Substitutions in a minibinder against a DUF2059 domain-containing protein

The target is a DUF2059 domain-containing protein from Phenylobacterium aquaticum.

Target sequence: MALAKRYIELSHLPDTMAGMLKSLIPAMLDQMSKGNPKATPEIKAAISGAVLEASPAMVQKLIDRAIPIYAETYSDEELEAIIAFVGSPAGQAMIAKAPLVTAKLTPAMIDIMPAFQADVLVRMCAKIDCTGMRPAAKPSAS

Starting binder sequence: SELERLLARLRAAGNDEDVAAVLELAEELAKKVMYVLDVAIEMHHGGPPFPSSPDSREAADLVEAYFLAQAEQS

Predicted structure:
């Protein structure tokens, strides 16, 4: 419990979540309310304000639930080693940059997904009749 | 809160359709917040989010853009 709480503090997860929600909530509301004549600026400000006001308590509840999950998942020895690394300058750099690496990797994975799905379908259609479902003639990557 | 005062004003005016629209937008925004937090937790553990739905994909796009923008500011 105490080790898991220390890890979460060193990871900056709560502050990252809070900052991200403050930045994204107005933008998400704007996007989801496009073309909606009932979503006046007054209404959008009231909704985003209420969601922003509720968000810190929700983030705190999520962190409170995360602490025992980390404590149950990792041994004390593992947590101590993780804390020693995460508390180091290299560990802090990795924590700060990990979301950036993931953000750049996710589009790459999404870009290759259609080729994978097409390859799967070609292999299935070699075994069953797929009339009308056969992918456009993209060769499978091997 | 401002939302409570707004809803009270709309109800007093008999604007039931507008009240419903406001509540629906608030509900959808709260749901999107949960998807965004889910993506952020996955990215914190170094795993790529693999969105299984249009809502999860939208959340992943927003979170990814947020972190890329933060890196440009530092």
């Amino acid at each position: 419990m105490a080790l898991a709480k220390r890890y979460i503090e060193l990871s900056h997860l709560p502050d990252t979540m809070a900052g991200m929600l403050k930045s994204l909530i107005p933008a998400m509301l704007d996007q989801m309310s496009k073309g909606n004549p009932k979503a006046t600026p007054e209404i959008k400000a009231a909704i985003s304000g209420a969601v922003l006001e509720a968000s810190p308590a929700m983030v705190q509840k999520l962190i409170d639930r995360a602490i025992p999950i980390y404590a149950e998942t990792y041994s004390d020895e593992e947590l101590e080693a993780i804390i020693a690394f995460v508390g180091s300058p290299a560990g802090q750099a990795m924590i700060a940059k990990a979301p950036l690496v993931t953000a750049k990797l996710t589009p790459a994975m999404i870009d290759i997904m259609p080729a994978f799905q097409a390859d799967v379908l070609v292999r299935m259609c070699a075994k069953i009749d797929c009339t009308g479902m056969r992918p456009a003639a993209k060769p499978s990557a091997s | 809160s401002e939302l409570e005062r707004l809803l009270a004003r709309l109800r007093a005016a008999g604007n039931d359709e507008d009240v419903a629209a406001v509540l629906e937008l608030a509900e959808e925004l709260a749901k999107k917040v949960m998807y965004v937090l889910d993506v952020a937790i996955e990215m914190h553990h170094g795993g790529p989010p693999f969105p299984s739905s249009p809502d999860s994909r939208e959340a992943a796009d927003l979170v990814e853009a947020y972190f890329l923008a933060q890196a440009e500011q530092s």

All structures and binding outcomes described here come from computation, not from experiment.

Step 1. The substitutions p.Arg9Lys and p.Tyr66Thr are made in the starting binder, which serves as the working design. Arg9, in the first helix, forms a salt bridge with target Glu42. Tyr66, in the third, lies against target Gly19, Met20, Ser23 and Leu24 and hydrogen-bonds to the Met20 backbone. Modelled with the target, the variant is seemingly a weaker binder and is set aside. It has no reliable placement. Lysine keeps the charge while threonine gives up a broad ring, so position 66 is the likelier cause, although the two are not tested apart.

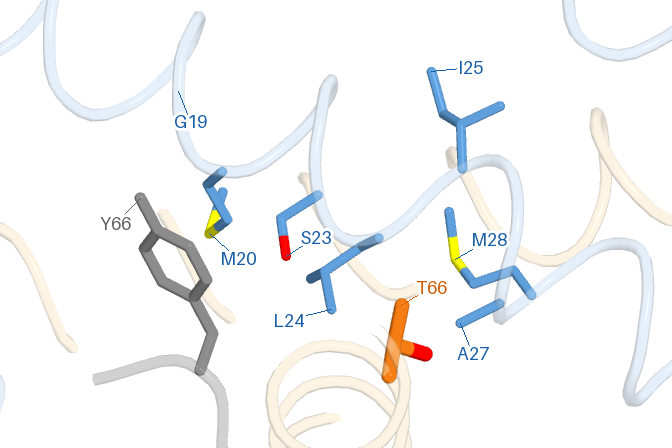
The p.Tyr66Thr substitution, laid onto the working design's pose near target Gly19, Met20, Ser23 and Leu24, with the old side chain gray, the new one orange and target residues blue. The close-ups each come from a single predicted structure, whose polar contacts are dashed; the text counts only contacts that most of the models share.

Step 2. Next come p.Glu2Ala and p.Glu64Gln. Glu2, at the start of the first helix, only grazes target Ala46, while Glu64, in the third, rests on target Ala103 and Thr106 and hydrogen-bonds to the latter. The pair is predicted to leave the binder just as able to bind, and the working design stands. Ala2 remains peripheral. Gln64 loses the packing on Thr106 but keeps Ala103 and the hydrogen bond, which an amide can form without a charge.

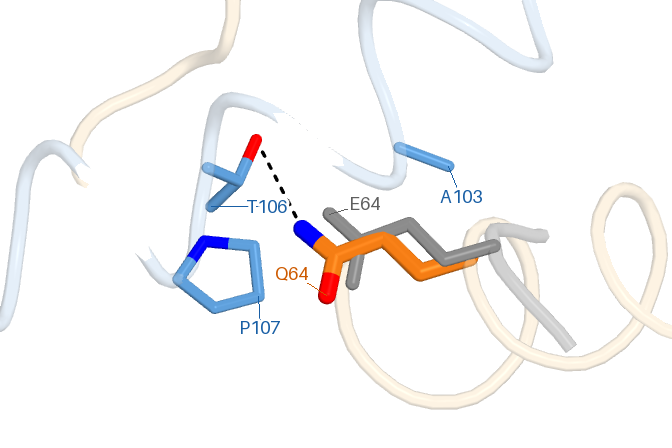
The p.Glu64Gln substitution beside target Ala103, Thr106 and Pro107.

Step 3. The substitution p.Glu28Asp shortens a second-helix side chain that leans on target Met32. The variant is expected to associate as readily as the working design and is not adopted. Asp28 scarcely reaches the methionine. Elsewhere, binder Ala26 meets target Ile47 and binder Glu64 stops packing on target Thr106. The Met32 contact at this position appears to contribute little.

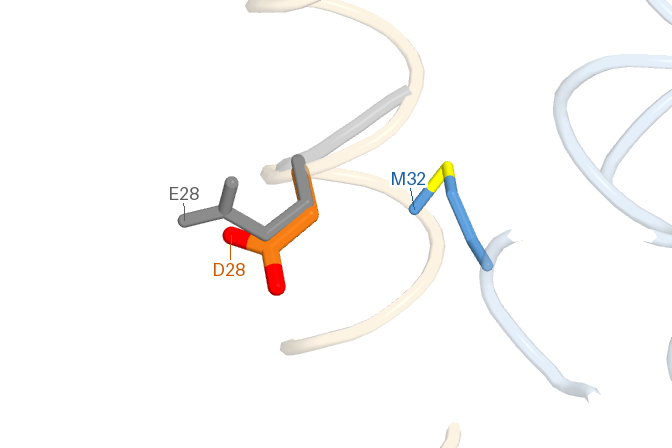
The p.Glu28Asp substitution beside target Met32.

Step 4. With p.Glu2Asp, the acid that brushes target Ala46 loses a methylene group. In the modelled complex the variant seems no different as a binder, so nothing is carried forward. Asp2 is equally marginal, as befits a residue at the rim, and a contact gained between binder Leu37 and target Leu62 brings no evident benefit.

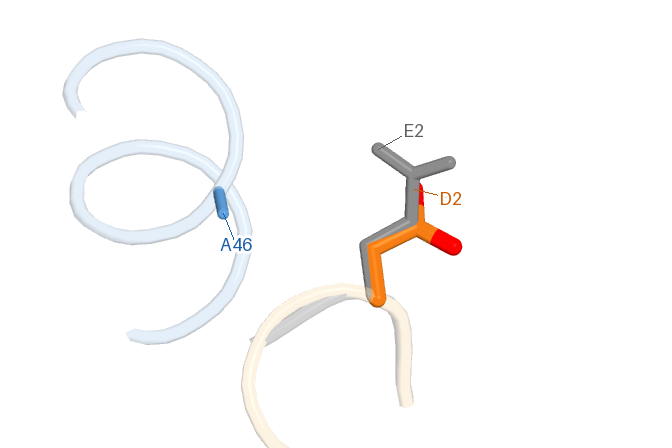
The p.Glu2Asp substitution near target Ala46.

Step 5. The substitutions p.Lys32Leu and p.Val36Phe fall a turn apart in the second helix. Lys32 lies along target Met32, and Val36 sits against target Met20 and Met28. Together they are predicted to leave the binder less able to bind, and both are dropped. The model settles on no dependable complex. A phenyl ring may overfill the space that valine occupies, but the loss of the lysine could also be responsible.

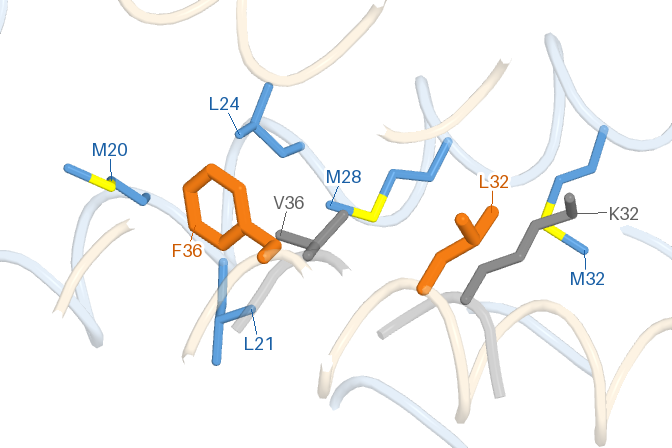
The p.Val36Phe and p.Lys32Leu substitutions among target Met20, Leu24, Met28 and Met32.

Step 6. This step combines p.Glu2Lys, p.Met43Gln and p.Val63Ala. Glu2 is barely within reach of target Ala46. Met43, late in the second helix, covers target Pro99, Thr102 and Ala103, and Val63, in the third, touches target Met20. The variant is computed to associate less readily than the working design and is discarded. Its position on the target is uncertain. A polar amide at 43 and a smaller side chain at 63 would both thin the nonpolar packing, though neither is separated from the charge reversal at 2.

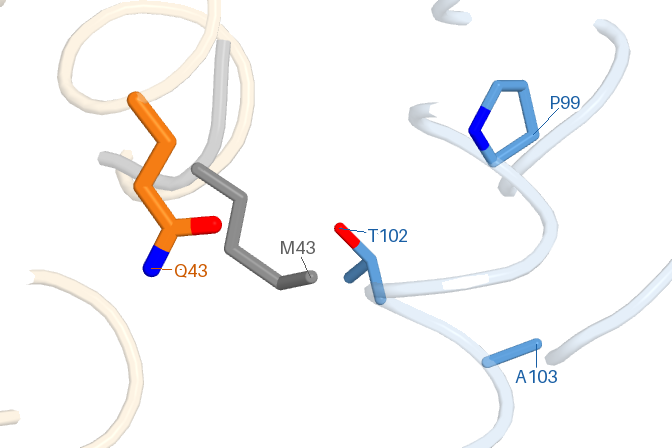
The p.Met43Gln substitution facing target Pro99, Thr102 and Ala103.

Step 7. At the end of the second helix, p.His45Phe replaces a histidine that packs against target Tyr70 and hydrogen-bonds to it. As modelled, the variant is apparently neither a stronger nor a weaker binder, and the working design is retained. Phe45 cannot form the hydrogen bond but spreads over target Tyr7, Ser11, Leu13 and Tyr70, while binder Leu37 gains target Val59 and Leu62. The wider packing plausibly offsets the lost polar interaction.

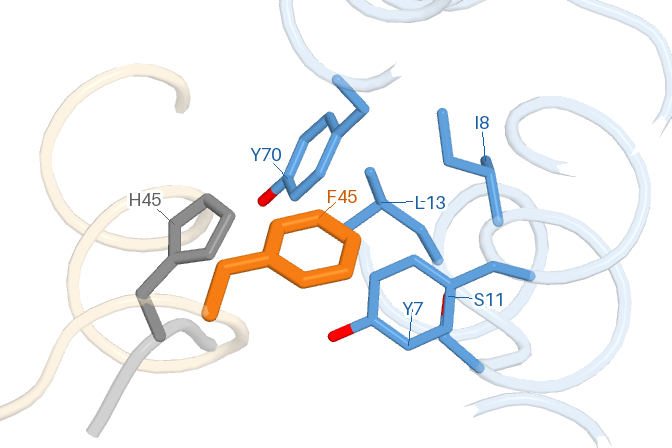
The p.His45Phe substitution among target Tyr7, Ser11, Leu13 and Tyr70.

Step 8. The substitutions p.Leu29Trp and p.His44Trp both lie in the second helix. Binder Leu29 nestles among target Met28, Leu29, Met32 and Val51, and His44 rests on target Ser11 and Leu13. The prediction is a binder less able to engage the target, and neither substitution is kept. No trustworthy arrangement emerges. The enclosed site around position 29 may have no room for an indole, although either tryptophan could be the obstacle.

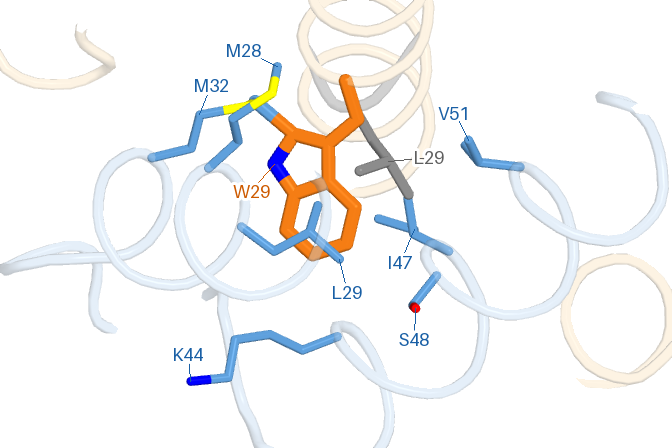
The p.Leu29Trp substitution surrounded by target Met28, Leu29, Met32 and Val51.

Step 9. The substitution p.Glu64Thr shortens the side chain that contacts target Ala103 and hydrogen-bonds to target Thr106. The variant is expected to associate about as readily as the working design, which stays in place. Thr64 touches only Ala103. Taken with step 2, this suggests that neither the charge nor the hydrogen bond is essential here.

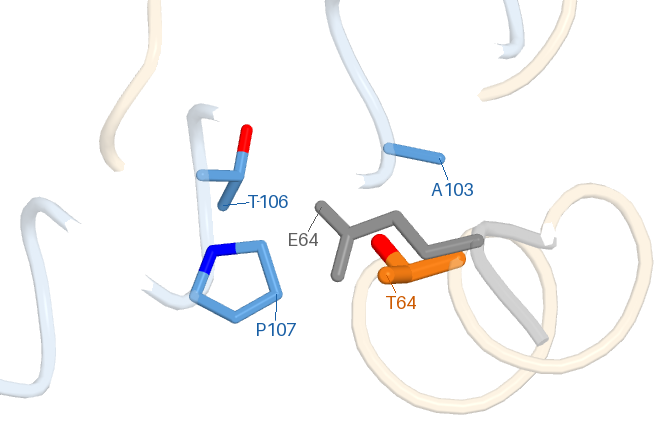
The p.Glu64Thr substitution beside target Ala103, Thr106 and Pro107.

Step 10. The substitutions p.Val36Thr, p.Pro48Gly and p.Leu68Thr are made together. Val36 meets target Met20 and Met28, Pro48 in the loop after the second helix touches target Met109, and Leu68 in the third helix lies on target Leu100, Ala103 and Lys104. The modelled variant appears to be a weaker binder and is left behind. It cannot be placed with confidence. The threonines bring hydroxyl groups to largely nonpolar surfaces and glycine loosens the loop, any of which might account for the result.

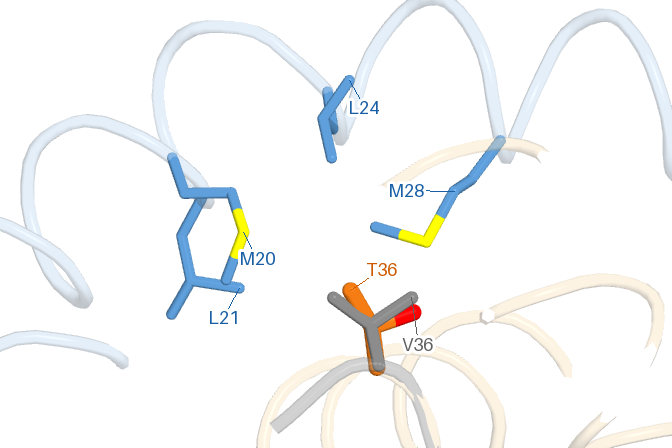
The p.Val36Thr substitution near target Met20, Leu21, Leu24 and Met28.

Step 11. The substitution p.Glu2Gln removes the charge from the residue that skims target Ala46. It is predicted to leave the binder equally able to bind and is not taken up. Gln2 sits more closely on Ala46, to no apparent effect. Position 2 thus seems indifferent among glutamate, aspartate, alanine and glutamine.

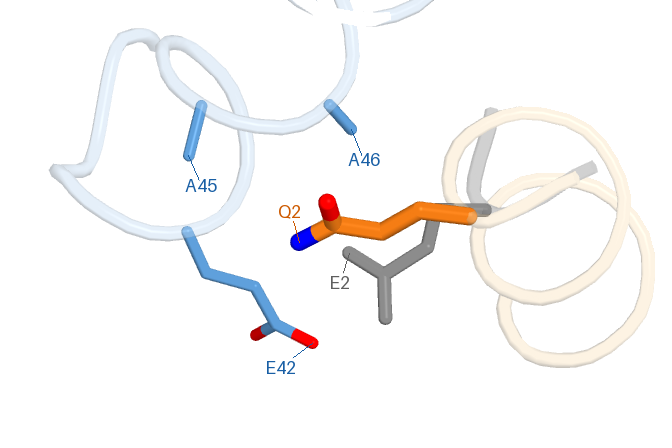
The p.Glu2Gln substitution near target Glu42, Ala45 and Ala46.

Step 12. This step joins p.Glu17Gly, p.Val22Ile and p.Leu62Lys. Early in the second helix, Glu17 lightly touches Lys38 in a target loop, and Val22 fits against target Ile43 and Ile47. Leu62, in the third helix, contacts target Met28. The variant is computed to associate less readily, so the working design is unchanged. No convincing complex is found. A charge beside Met28, a helix-weakening glycine and extra bulk at 22 are all possible causes that this step cannot distinguish.

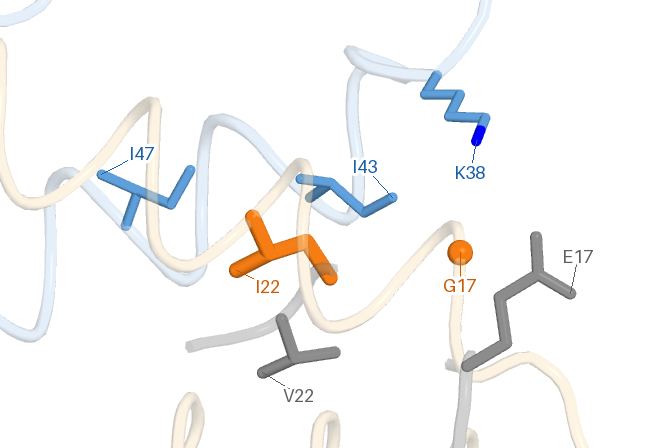
The p.Val22Ile and p.Glu17Gly substitutions with target Lys38, Ile43 and Ile47.

Step 13. In the binder's loop, p.Pro48Met replaces the proline that touches target Met109. Modelled in complex with the target, the variant is seemingly a stronger binder and becomes the working design. Met48 keeps Met109 and extends to target Thr102 and Leu105. A long, flexible, nonpolar side chain can probably follow this helical surface farther than the compact proline ring can.

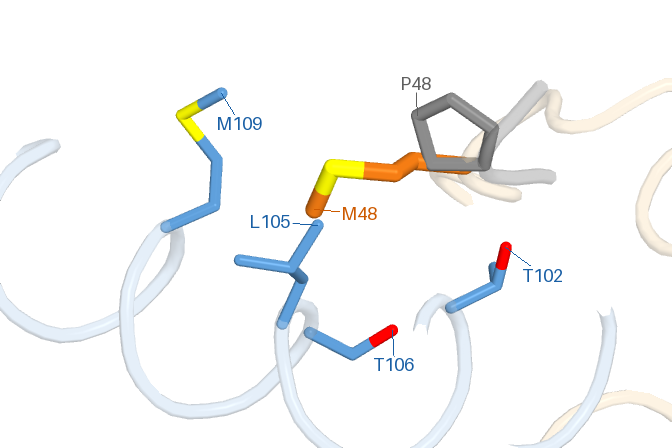
The p.Pro48Met substitution against target Thr102, Leu105, Thr106 and Met109.

Step 14. The substitutions p.Leu3Phe and p.Leu68Arg affect opposite ends of the binder. Leu3 lies on target Ala46 and Ala50, and Leu68 on target Leu100, Ala103 and Lys104. They are predicted to leave the binder less able to bind than the Met48 design and are not retained. Phe3 keeps Ala50 and trades Ala46 for target Ile47, while Arg68 only brushes Leu100 and Lys104. Lost packing and a positive charge near Lys104 make arginine a reasonable suspect, without clearing the phenylalanine.

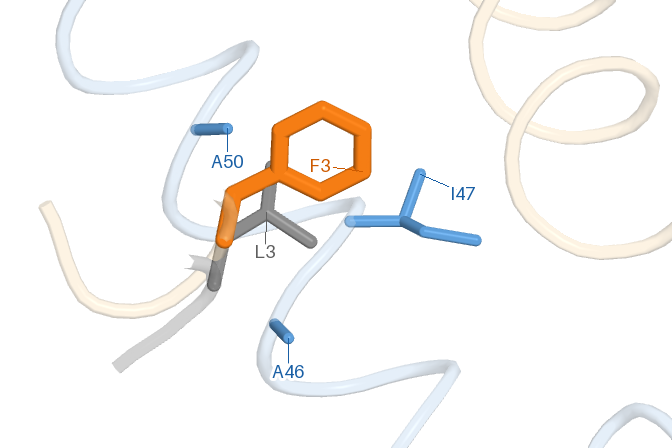
The p.Leu3Phe substitution beside target Ala46, Ile47 and Ala50.

Step 15. The substitution p.Glu17Phe puts an aromatic ring in place of the acid that glances off target Lys38. The variant is expected to associate far less readily than the working design and is rejected. It has no reliable binding position. So light a contact does not explain so large an effect. The acid may offer a useful attraction to Lys38, or an exposed ring may unsettle the start of the second helix.

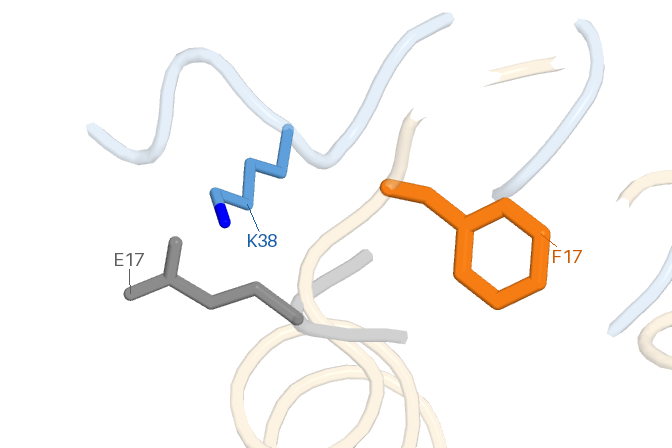
The p.Glu17Phe substitution, laid onto the working design's pose near target Lys38.

Step 16. Here p.His45Phe is paired with p.Ala60Tyr. His45 packs on and hydrogen-bonds to target Tyr70, whereas Ala60, in the third helix, has no consistent contact with the target. In the model the variant appears to be a stronger binder, and both substitutions enter the working design. Phe45 lies on target Ser11 and Leu13, and Tyr60 reaches target Thr106, which binder Glu64 releases. Binder Ala40, His44 and Phe67 gain target Met17, Thr16 and Met20, respectively, while binder Val36 loses Met20. Since Phe45 alone made no predicted difference in step 7, the gain may involve the added surface of Tyr60, but that step lacked Met48 and the tyrosine is not tested alone.

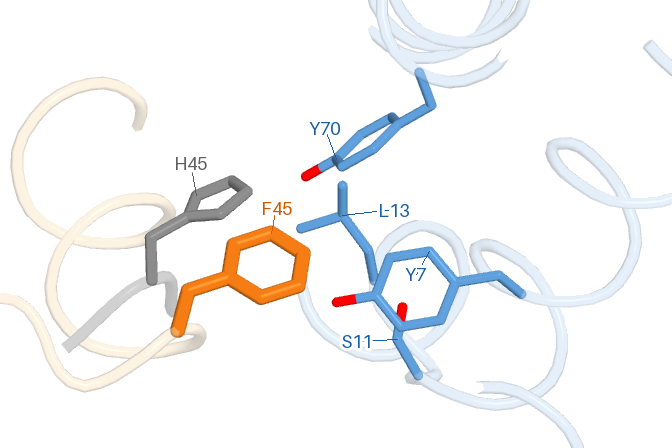
The p.His45Phe substitution with target Tyr7, Ser11, Leu13 and Tyr70.

Step 17. The substitutions are p.Asp18Lys, p.Ala26Val and p.Tyr66Trp. In the second helix, Asp18 forms a salt bridge with target Lys38 and Ala26 touches target Ile47. Tyr66 covers target Gly19, Met20 and Ser23 and hydrogen-bonds to the Met20 backbone. The set is predicted to leave the binder just as able to bind and is not carried forward. Lys18 gives up the salt bridge and rests on target Ile43, and Val26 stays on Ile47. Trp66 lacks the hydrogen bond but spans target Thr16, Gly19, Met20 and Leu24. New packing may balance the polar losses, or each change may simply matter little.

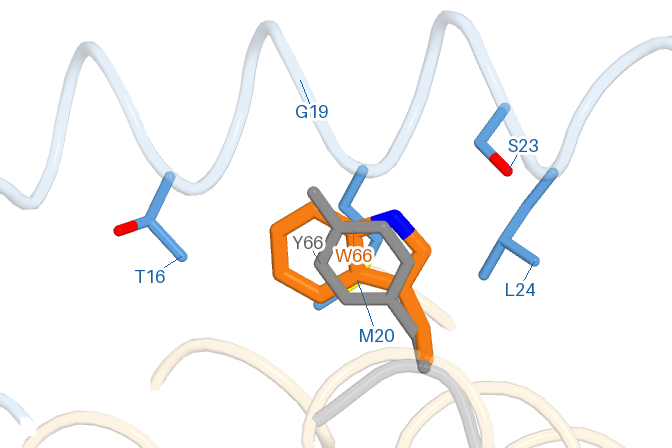
The p.Tyr66Trp substitution over target Thr16, Gly19, Met20, Ser23 and Leu24.

Step 18. This time p.Tyr66Trp accompanies p.Lys31Arg and p.Leu37Val, both in the second helix. Lys31 makes no lasting contact with the target, Leu37 sits among target Met17, Leu21 and Met58, and Tyr66 lies as in step 17. The variant is computed to associate more readily than the working design and replaces it. Arg31 stays clear of the target, Val37 keeps the leucine's partners, and Trp66 covers target Thr16, Gly19 and Met20. Binder Leu62 gains target Leu24, while binder Val33 loses target Leu21 and binder Ile41 loses target Met17. A smaller residue at 37 and a broader ring at 66 may let the helices seat better, but the contacts single out no cause, and Trp66 also appeared in step 17 without a net gain.

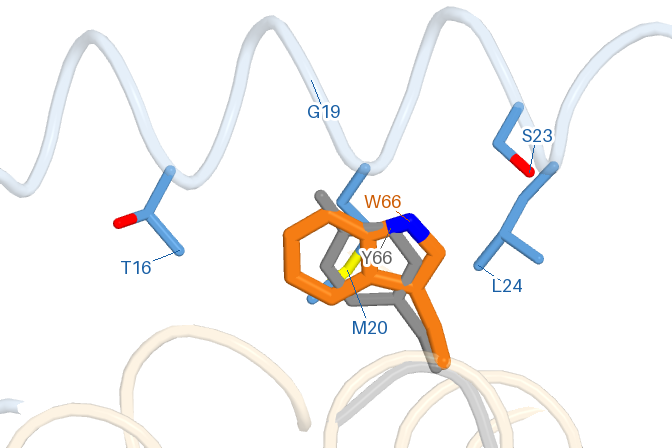
The p.Tyr66Trp substitution facing target Thr16, Gly19, Met20, Ser23 and Leu24.

Step 19. The substitution p.Val33Leu lengthens a second-helix side chain that contacts target Ile25. Modelled with the target, the variant seems no different as a binder, and the working design stands. Leu33 adds target Leu21 and Met28, but binder Met34 loses target Met58, binder Val37 loses Leu21, and a salt bridge between binder Glu17 and target Lys38 disappears. The larger residue appears to redistribute contacts without improving the overall fit.

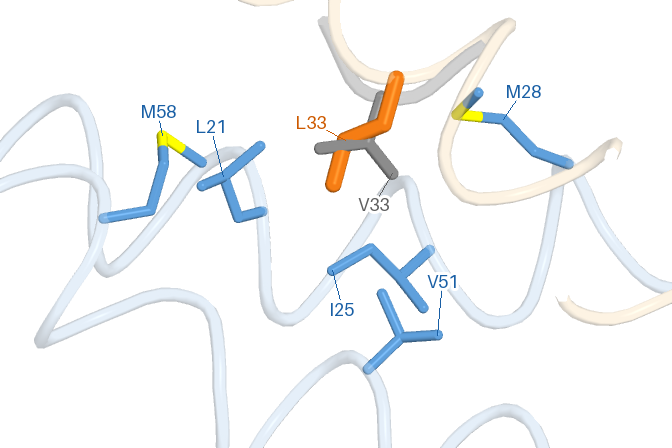
The p.Val33Leu substitution among target Leu21, Ile25, Met28, Val51 and Met58.

The best design overall is the one from step 18, carrying p.Lys31Arg, p.Leu37Val, p.His45Phe, p.Pro48Met, p.Ala60Tyr and p.Tyr66Trp. Its interface is modelled with confidence, and it is predicted to bind far better than the starting design.

Final binder sequence: SELERLLARLRAAGNDEDVAAVLELAEELARKVMYVVDVAIEMHFGGMPFPSSPDSREAYDLVEAWFLAQAEQS

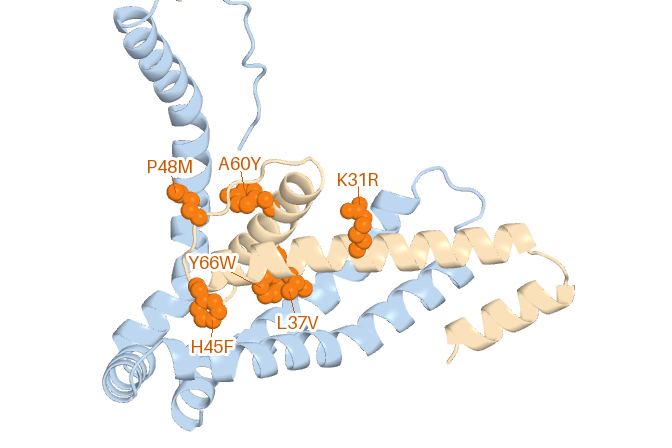
The whole final complex, with the target pale blue, the binder pale orange and the side chains that differ from the start shown as orange spheres.

For this target, the predictions favor broad nonpolar packing on helical surfaces rich in methionine. The binder's second helix supplies the center, with Val22, Leu25 and Ala26 on target Ile47, and Leu29, Val33, Val36, Val37 and Ala40 along target Met17, Met20, Leu21, Ile25, Met28 and Met32. Small and medium aliphatic side chains suit these positions. Around this center, the favored design has a flexible nonpolar residue at 48 against target Leu105 and Met109, the one gain traced to a single substitution. It also has aromatic rings at 45 by target Leu13, at 60 by target Thr106 and at 66 over target Thr16, Gly19 and Met20, all adopted in combinations.

The predictions also favor keeping Glu17, which forms a salt bridge with target Lys38 in the final model, whereas positions 2, 28 and 64 tolerate modest changes. Phenylalanine at 17 is the clearest thing to avoid. On the weaker evidence of combined substitutions, the predictions disfavor large rings at 29 and 36, polar or charged replacements at 36, 43, 62 and 68, and a small side chain at 66.